Researcher: The target is YhjD from Paenibacillus: MTNKKVLDNKHKAPLPSEEDAGLIKMCVLLTLVLDVLERDIRIMNISPLKMPDLYIRSLTEVQQRITVQLAETKARMKRQGVKIYSEIRNHEGVEVLYVCRGYQRRFFMLSSFARSEVRRKLGYYLGIDLTQDYAPL

The starting minibinder is: MSEDVTKEELIAFFRKFHEAYPTEEERGERIKKFSEEEKEFLKKGFKKLEESGDNYKIFLLNPSELKKLKEVLN

A model of the two together, with the target as the first chain:
Amino acid sequence: MTNKKVLDNKHKAPLPSEEDAGLIKMCVLLTLVLDVLERDIRIMNISPLKMPDLYIRSLTEVQQRITVQLAETKARMKRQGVKIYSEIRNHEGVEVLYVCRGYQRRFFMLSSFARSEVRRKLGYYLGIDLTQDYAPL
Amino acid sequence: MSEDVTKEELIAFFRKFHEAYPTEEERGERIKKFSEEEKEFLKKGFKKLEESGDNYKIFLLNPSELKKLKEVLN
């Protein structure tokens, strides 16, 4: 008789959803950064820039570093029993349905928020001081 | 599965908010000027979301903007 998923409680108790949601957030954001980089690299390849190879090489190195981070994030998700089973992206945002240790959860990220976070991530990897009202992470 | 109107109302509010104030600076300044009606709407919206019990995480503002909003709502 299998039945209810059990966490550290004997009934429906609060779950460590913030840590699991943080992994999902990182996974989604890193994927979005990679999508942005791929598109921008393609645009640079067809633009009349004087030194496109230098710019593209720099972005490709960032792309490689982020790819490693994404793989590590996915490995952590698997170890902690976190799995995405539905992801919908549209102009409003990204909605994710996921399971953490048997419990179904929801995640939504507004597109403009996601864009802001992607910008912060790229700035970090590019070594750019954004001098904003918020600190990096 | 039964997302209530509160989630959709919050999302629609912030979607329009970001469209009207596309920069972080503009959004920060607008947050300082929320009317009492807007503050009440936001307080009720977040309270209803918490009462849903769905453990639904919604990301609508970055951490700096959230800090400013919390200061204004309190």

Modeller: All structures and binding effects here come from computation, not measurement.

Researcher: What does M1D/D54Y do? In the binder's loops, Met1 has no steady partner and Asp54 grazes target Arg105.

Modeller: The variant is predicted to bind worse than the starting design. It has no reliable pose, so the cause is unclear.

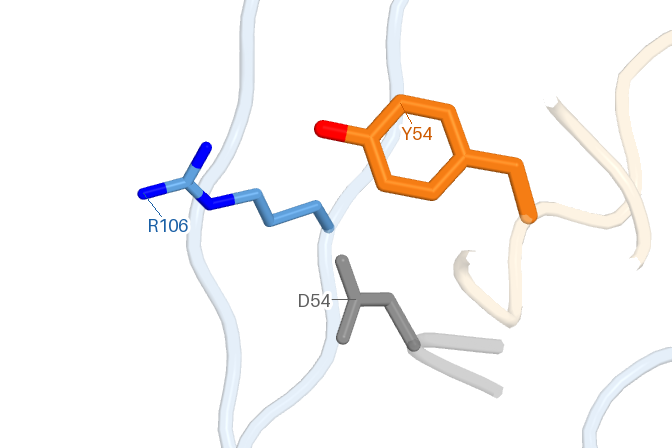
D54Y overlaid on the earlier pose near target Arg106, with the old side chain gray, the new one orange and target residues blue. Each close-up shows one of several predicted models, with close polar atoms joined by dashes; only those that persist from model to model count as bonds in the text.

Researcher: And M1W/N55Q/I58W? The binder's loop residue Asn55 skims target Arg105 and Arg106, while its strand residue Ile58 rests against target Phe108.

Modeller: This is expected to be a weaker binder. Its placement is uncertain, though tryptophan may be too bulky beside target Phe108.

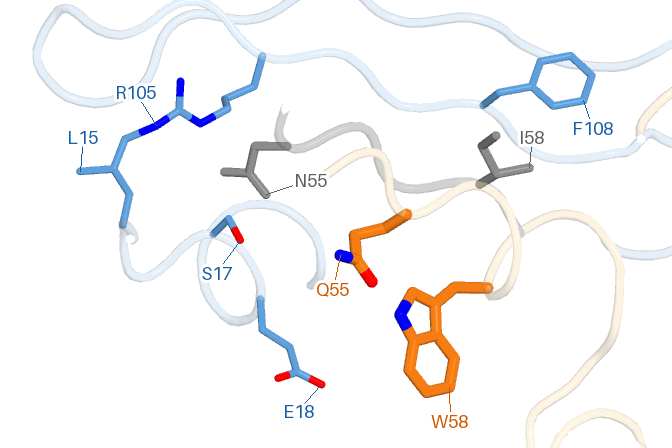
N55Q/I58W overlaid on the earlier pose, near target Glu18, Arg105 and Phe108.

Researcher: H18L/N62R changes His18, which meets target Ser112 from the binder's first helix, and loop residue Asn62, which brushes target Phe113 and Glu117.

Modeller: It is predicted to bind worse, so the starting design remains the current lead. Without a dependable pose, neither mutation can be singled out.

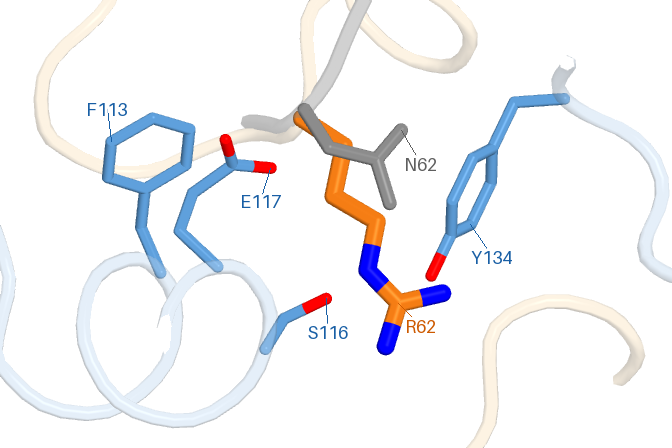
N62R overlaid on the earlier pose, near target Phe113 and Glu117.

Researcher: What about R15N/H18Y/L60F? On the first helix, Arg15 forms a salt bridge with target Glu92 and His18 meets target Ser112. Loop residue Leu60 contacts target Leu110.

Modeller: This variant is predicted to bind better and becomes the current lead. Asn15 trades the salt bridge for a hydrogen bond to target Ser112, Tyr18 spreads across target Leu110, Ser112, Phe113 and Ser116, and Phe60 stays against target Leu110. Binder Ile11 also reaches that leucine, and binder Lys57 pairs with target Glu18. Tyrosine's ring and hydroxyl plausibly suit this partly greasy, partly polar patch, though the mutations share the credit.

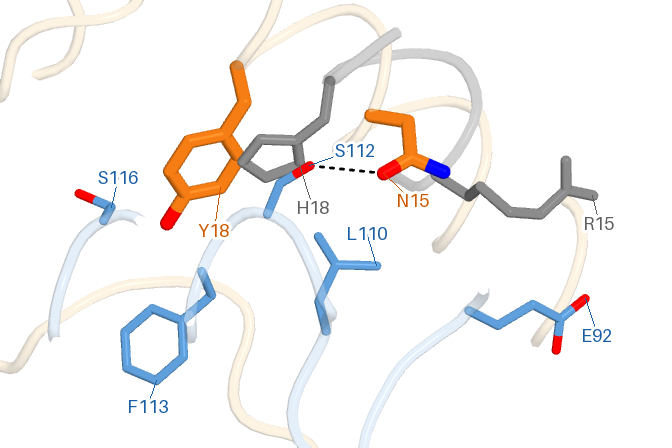
H18Y/R15N among target Glu92, Leu110, Ser112, Phe113 and Ser116.

Researcher: How does I11W/N15L/N55K fare? Ile11, on the first helix, lies against target Phe108 and Leu110, Asn15 bonds to target Ser112, and Asn55 skims target Arg105 and Arg106.

Modeller: It is expected to be a much weaker binder than the current lead. No clear pose emerges, but tryptophan may crowd the interface, and leucine's side chain cannot hydrogen-bond.

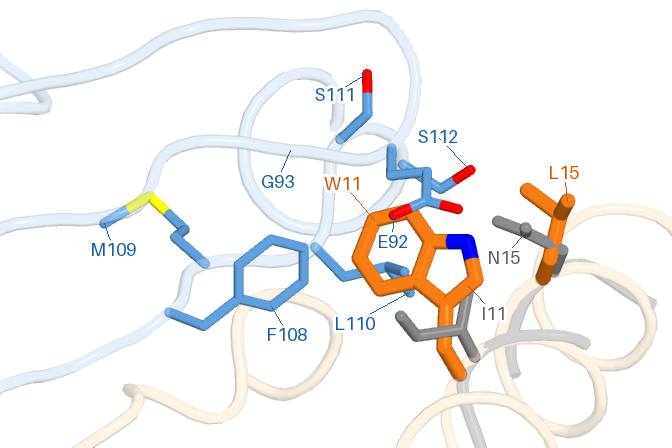
I11W/N15L overlaid on the earlier pose, near target Phe108, Leu110 and Ser112.

Researcher: K7R/R27P/N55Y alters binder Asn55 along with Lys7, lightly touching target Glu95 from the first helix, and Arg27, hydrogen-bonding to target Ser116 from the second.

Modeller: That combination is predicted to bind far worse, with no trustworthy placement. Proline cannot supply arginine's hydrogen bond and may distort the helix.

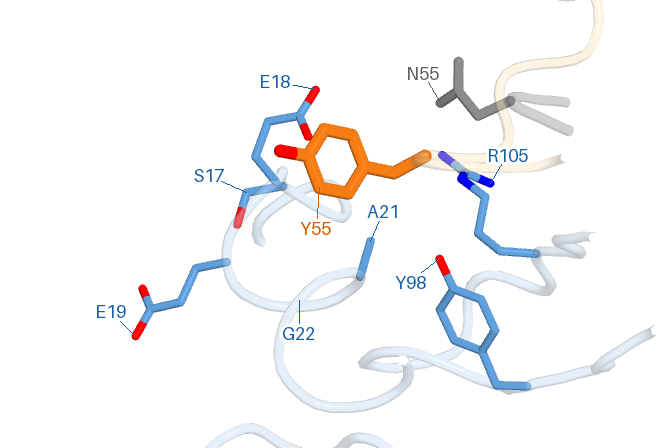
N55Y overlaid on the earlier pose, near target Glu18, Ala21 and Arg105.

Researcher: And K47R/L61A/E65D? Lys47 and Glu65, on the binder's third and fourth helices, lack steady target contacts, and loop residue Leu61 just reaches target Phe113.

Modeller: A weaker binder is expected. The pose is unresolved, and such sparse contacts do not explain the loss.

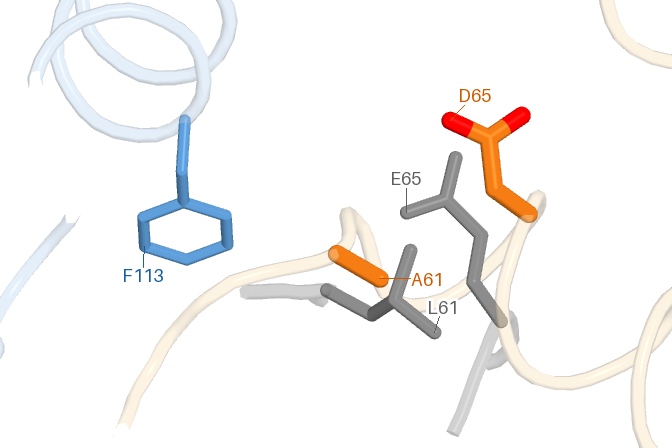
L61A/E65D shown with target Phe113.

Researcher: Y18I/F59I replaces two binder rings. Tyr18 covers the patch around target Ser112. Phe59, on the strand, contacts target Lys25, Phe107, Met109 and Phe113, with backbone hydrogen bonds to target Phe108 and Leu110.

Modeller: The pair is predicted to bind worse. Its contacts are uncertain, but isoleucine may cover less of the patch than Tyr18 does.

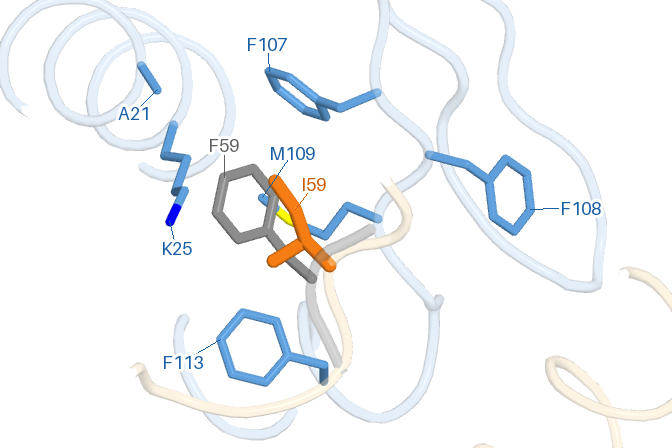
F59I among target Lys25, Phe107, Met109 and Phe113.

Researcher: What about Y18F/E25L/F59H? It changes the same rings plus binder Glu25, which grazes target Thr131 from the second helix.

Modeller: This too is expected to be a weaker binder, with no settled pose. Losing the tyrosine hydroxyl could matter, as could placing polar histidine among mostly hydrophobic neighbours.

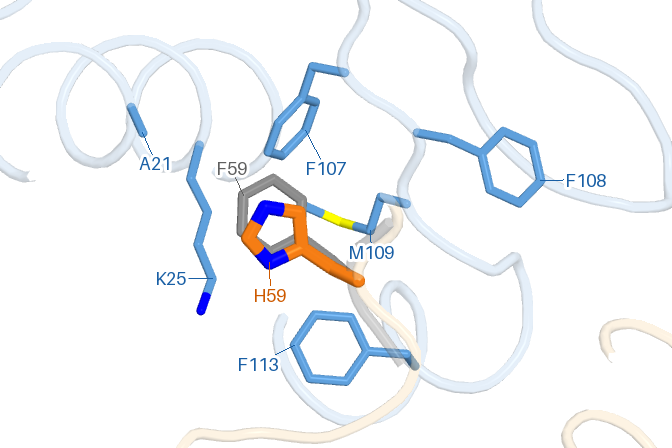
F59H among target Lys25, Phe107, Met109 and Phe113.

Researcher: K57E/F59V/N62R changes binder Phe59, the loosely engaged Asn62, and strand residue Lys57, which pairs with target Glu18 and makes backbone bonds to target Arg106 and Phe108.

Modeller: It is expected to be a stronger binder, and all three mutations enter the current lead. Glu57 forms a salt bridge with target Lys25, Val59 keeps phenylalanine's partners, and the backbone bonds persist. Arg62 pairs with target Glu117, although it lies against the like-charged target Arg120. Binder Tyr18 and Ile58 ease away from target Leu110 and Phe108, respectively. The new charge pairs and valine's preference for strands may help, but N62R also appears in a losing variant, so context seems to matter.

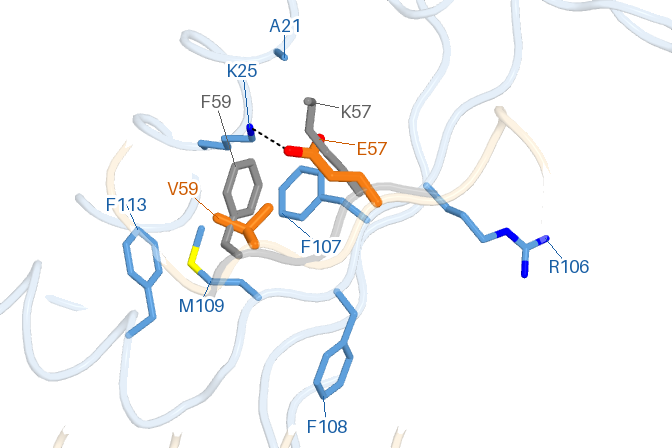
F59V/K57E among target Lys25, Arg106, Phe107 and Phe113.

Researcher: And I58A/E65L? Binder Ile58 now only brushes target Phe108, and binder Glu65 has no steady partner.

Modeller: This variant is predicted to bind better and takes over as the current lead. Ala58 sits against target Phe108, while Leu65 remains unengaged. Binder Lys7 gains a salt bridge with target Glu95 and contact with target Phe108, binder Ile11 reaches target Glu92, and binder Val59 loses target Met109. The smaller alanine may let the first helix settle closer, though E65L could contribute indirectly.

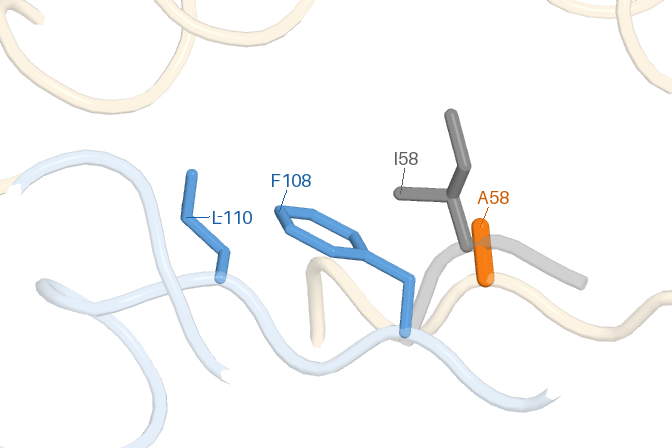
I58A beside target Phe108 and Leu110.

Researcher: What does I11R/Y56Q do? Ile11 contacts target Glu92, Phe108 and Leu110, and strand residue Tyr56 lies against target Arg106 and Phe108.

Modeller: A far weaker binder is expected. No pose is reliable, but both mutations probably strip hydrophobic cover from target Phe108.

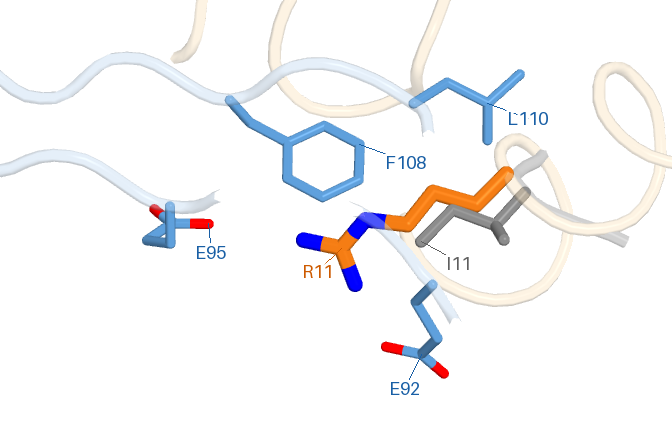
I11R overlaid on the earlier pose, near target Glu92, Phe108 and Leu110.

Researcher: K7L/Y18Q/R62L involves the binder's partners for target Glu95 and Glu117, and its ring over target Leu110, Ser112, Phe113 and Ser116.

Modeller: It is predicted to bind much worse and cannot be placed with confidence. Giving up the salt bridges and the aromatic surface together is a plausible cause.

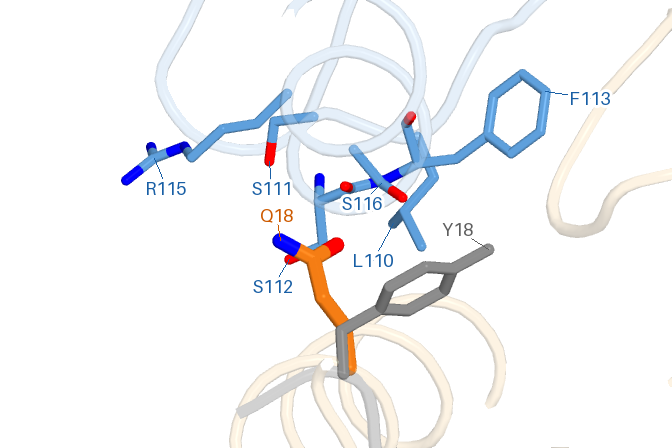
Y18Q overlaid on the earlier pose, near target Leu110, Ser112 and Phe113.

Researcher: How about I11H/Y18T/D54Q? Binder Ile11 and Tyr18 both meet target Leu110, and binder Asp54 now has a backbone hydrogen bond with target Arg105.

Modeller: This is predicted to bind far worse. The binder shifts: His11 contacts target Arg42, Asn45 and Ile46, hydrogen-bonding to the asparagine, and Thr18 grazes target Glu38 and Arg42. Gln54 has no steady partner, and binder Lys7 leaves target Glu95 and Phe108. A more polar helix face may no longer suit the original site.

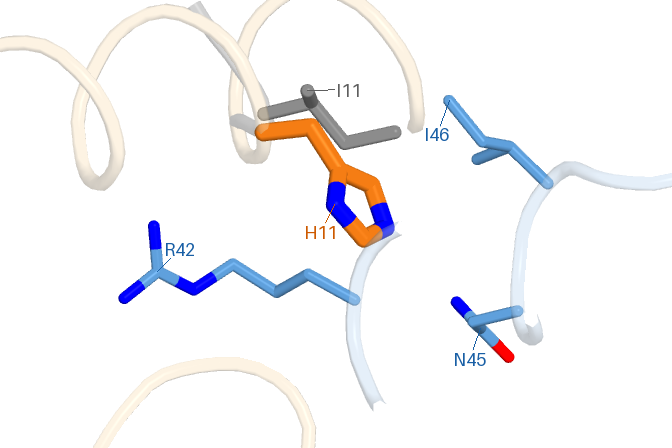
I11H near target Arg42, Asn45 and Ile46, with the old binder overlaid on the new pose.

Researcher: And N55E/E57F/R62N? Asn55 now rests against target Arg105 and bonds backbone to backbone with target Arg106. Glu57 bonds likewise with target Arg106 and Phe108, and Arg62 pairs with target Glu117.

Modeller: The variant is expected to be a much weaker binder, with its pose undetermined. Asn62 cannot keep the salt bridge, and the other mutations might disturb the strand pairing.

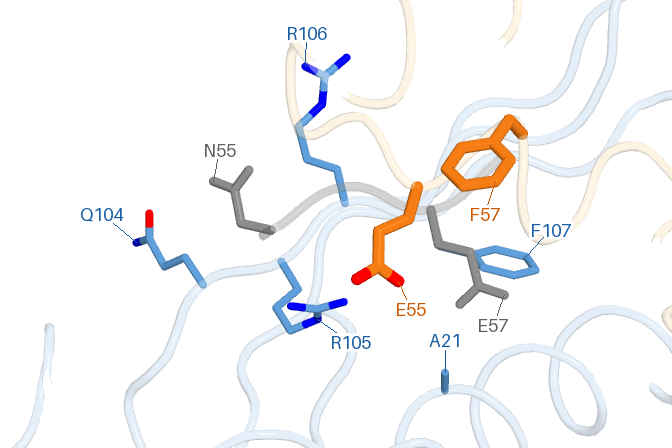
N55E/E57F overlaid on the earlier pose, near target Arg105, Arg106 and Phe107.

Researcher: D54Q/V59L changes Asp54, bonded to target Arg105, and Val59, nestled among target Lys25, Phe107 and Phe113.

Modeller: It is predicted to bind far worse. The pose moves, Gln54 has no steady contact, and Leu59 loses the backbone bonds and merely skims target Phe108. Size alone is an unlikely explanation, since phenylalanine fits there in earlier designs. Leucine's shape or the loop mutation could be responsible.

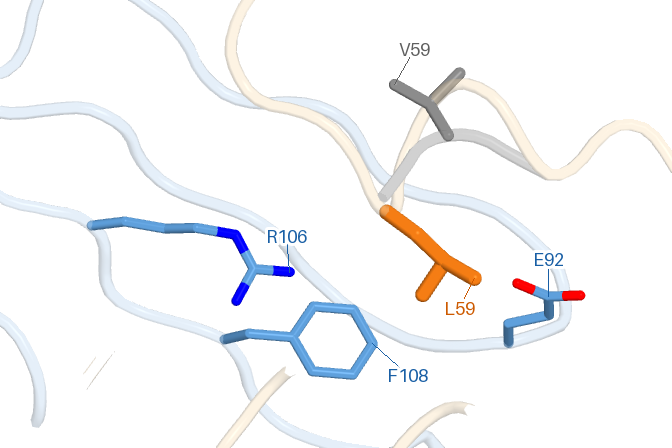
V59L with target Glu92, Arg106 and Phe108, the old binder overlaid on the new pose.

Researcher: What about K7I/I11A/Y56W? All three binder residues touch target Phe108. Lys7 also pairs with target Glu95, Ile11 meets target Glu92 and Leu110, and Tyr56 meets target Arg106.

Modeller: It is predicted to bind about as well, so the current lead stays. Ile7 disengages, Ala11 keeps only target Phe108, and Trp56 retains tyrosine's partners. Binder Asn15 gains hydrogen bonds to target Ser111 and the backbone of target Glu92, perhaps offsetting the losses.

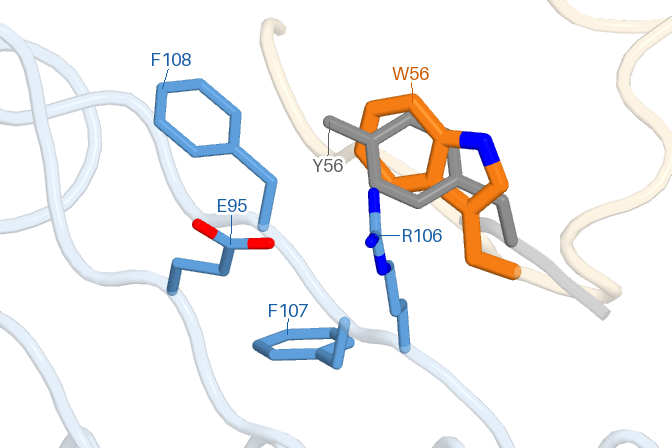
Y56W beside target Glu95, Arg106, Phe107 and Phe108.

Researcher: Which design is best overall?

Modeller: The one carrying R15N/H18Y/K57E/I58A/F59V/L60F/N62R/E65L, which has a confidently modelled interface and is expected to be a far stronger binder than the start: MSEDVTKEELIAFFNKFYEAYPTEEERGERIKKFSEEEKEFLKKGFKKLEESGDNYEAVFLRPSLLKKLKEVLN

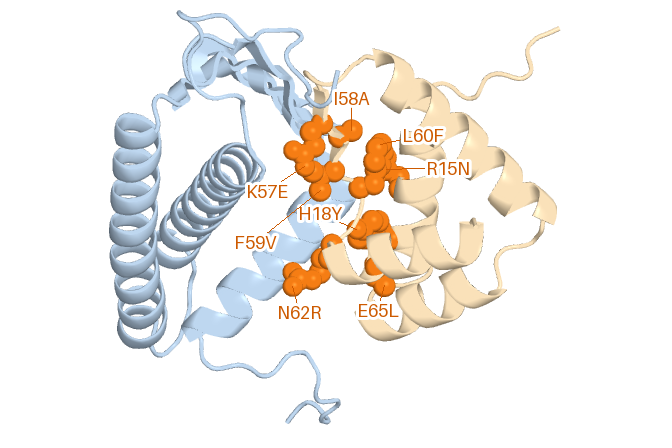
The final complex, with the target pale blue, the binder pale orange and side chains that differ from the start as orange spheres.

Researcher: What does this target want from a binder?

Modeller: The predictions favor a binder backbone that pairs, through positions 55, 57 and 59, with target Arg106, Phe108 and Leu110. Along that stretch of the binder they favor an aromatic at 56, glutamate at 57, small alanine at 58, valine at 59 and phenylalanine at 60, followed by arginine at 62 facing target Glu117.

On the binder's helices, they favor a modest hydrophobic residue at 11, tyrosine at 18, and hydrogen-bonding side chains at 15 and 27 for target Ser112 and Ser116. The salt bridge from binder Lys7 appears dispensable.

They argue against bulky or polar residues at 11, replacing Tyr18, proline at 27, tryptophan at 58 and glutamine at 54. Every variant combines mutations, so each preference for a single position remains an inference.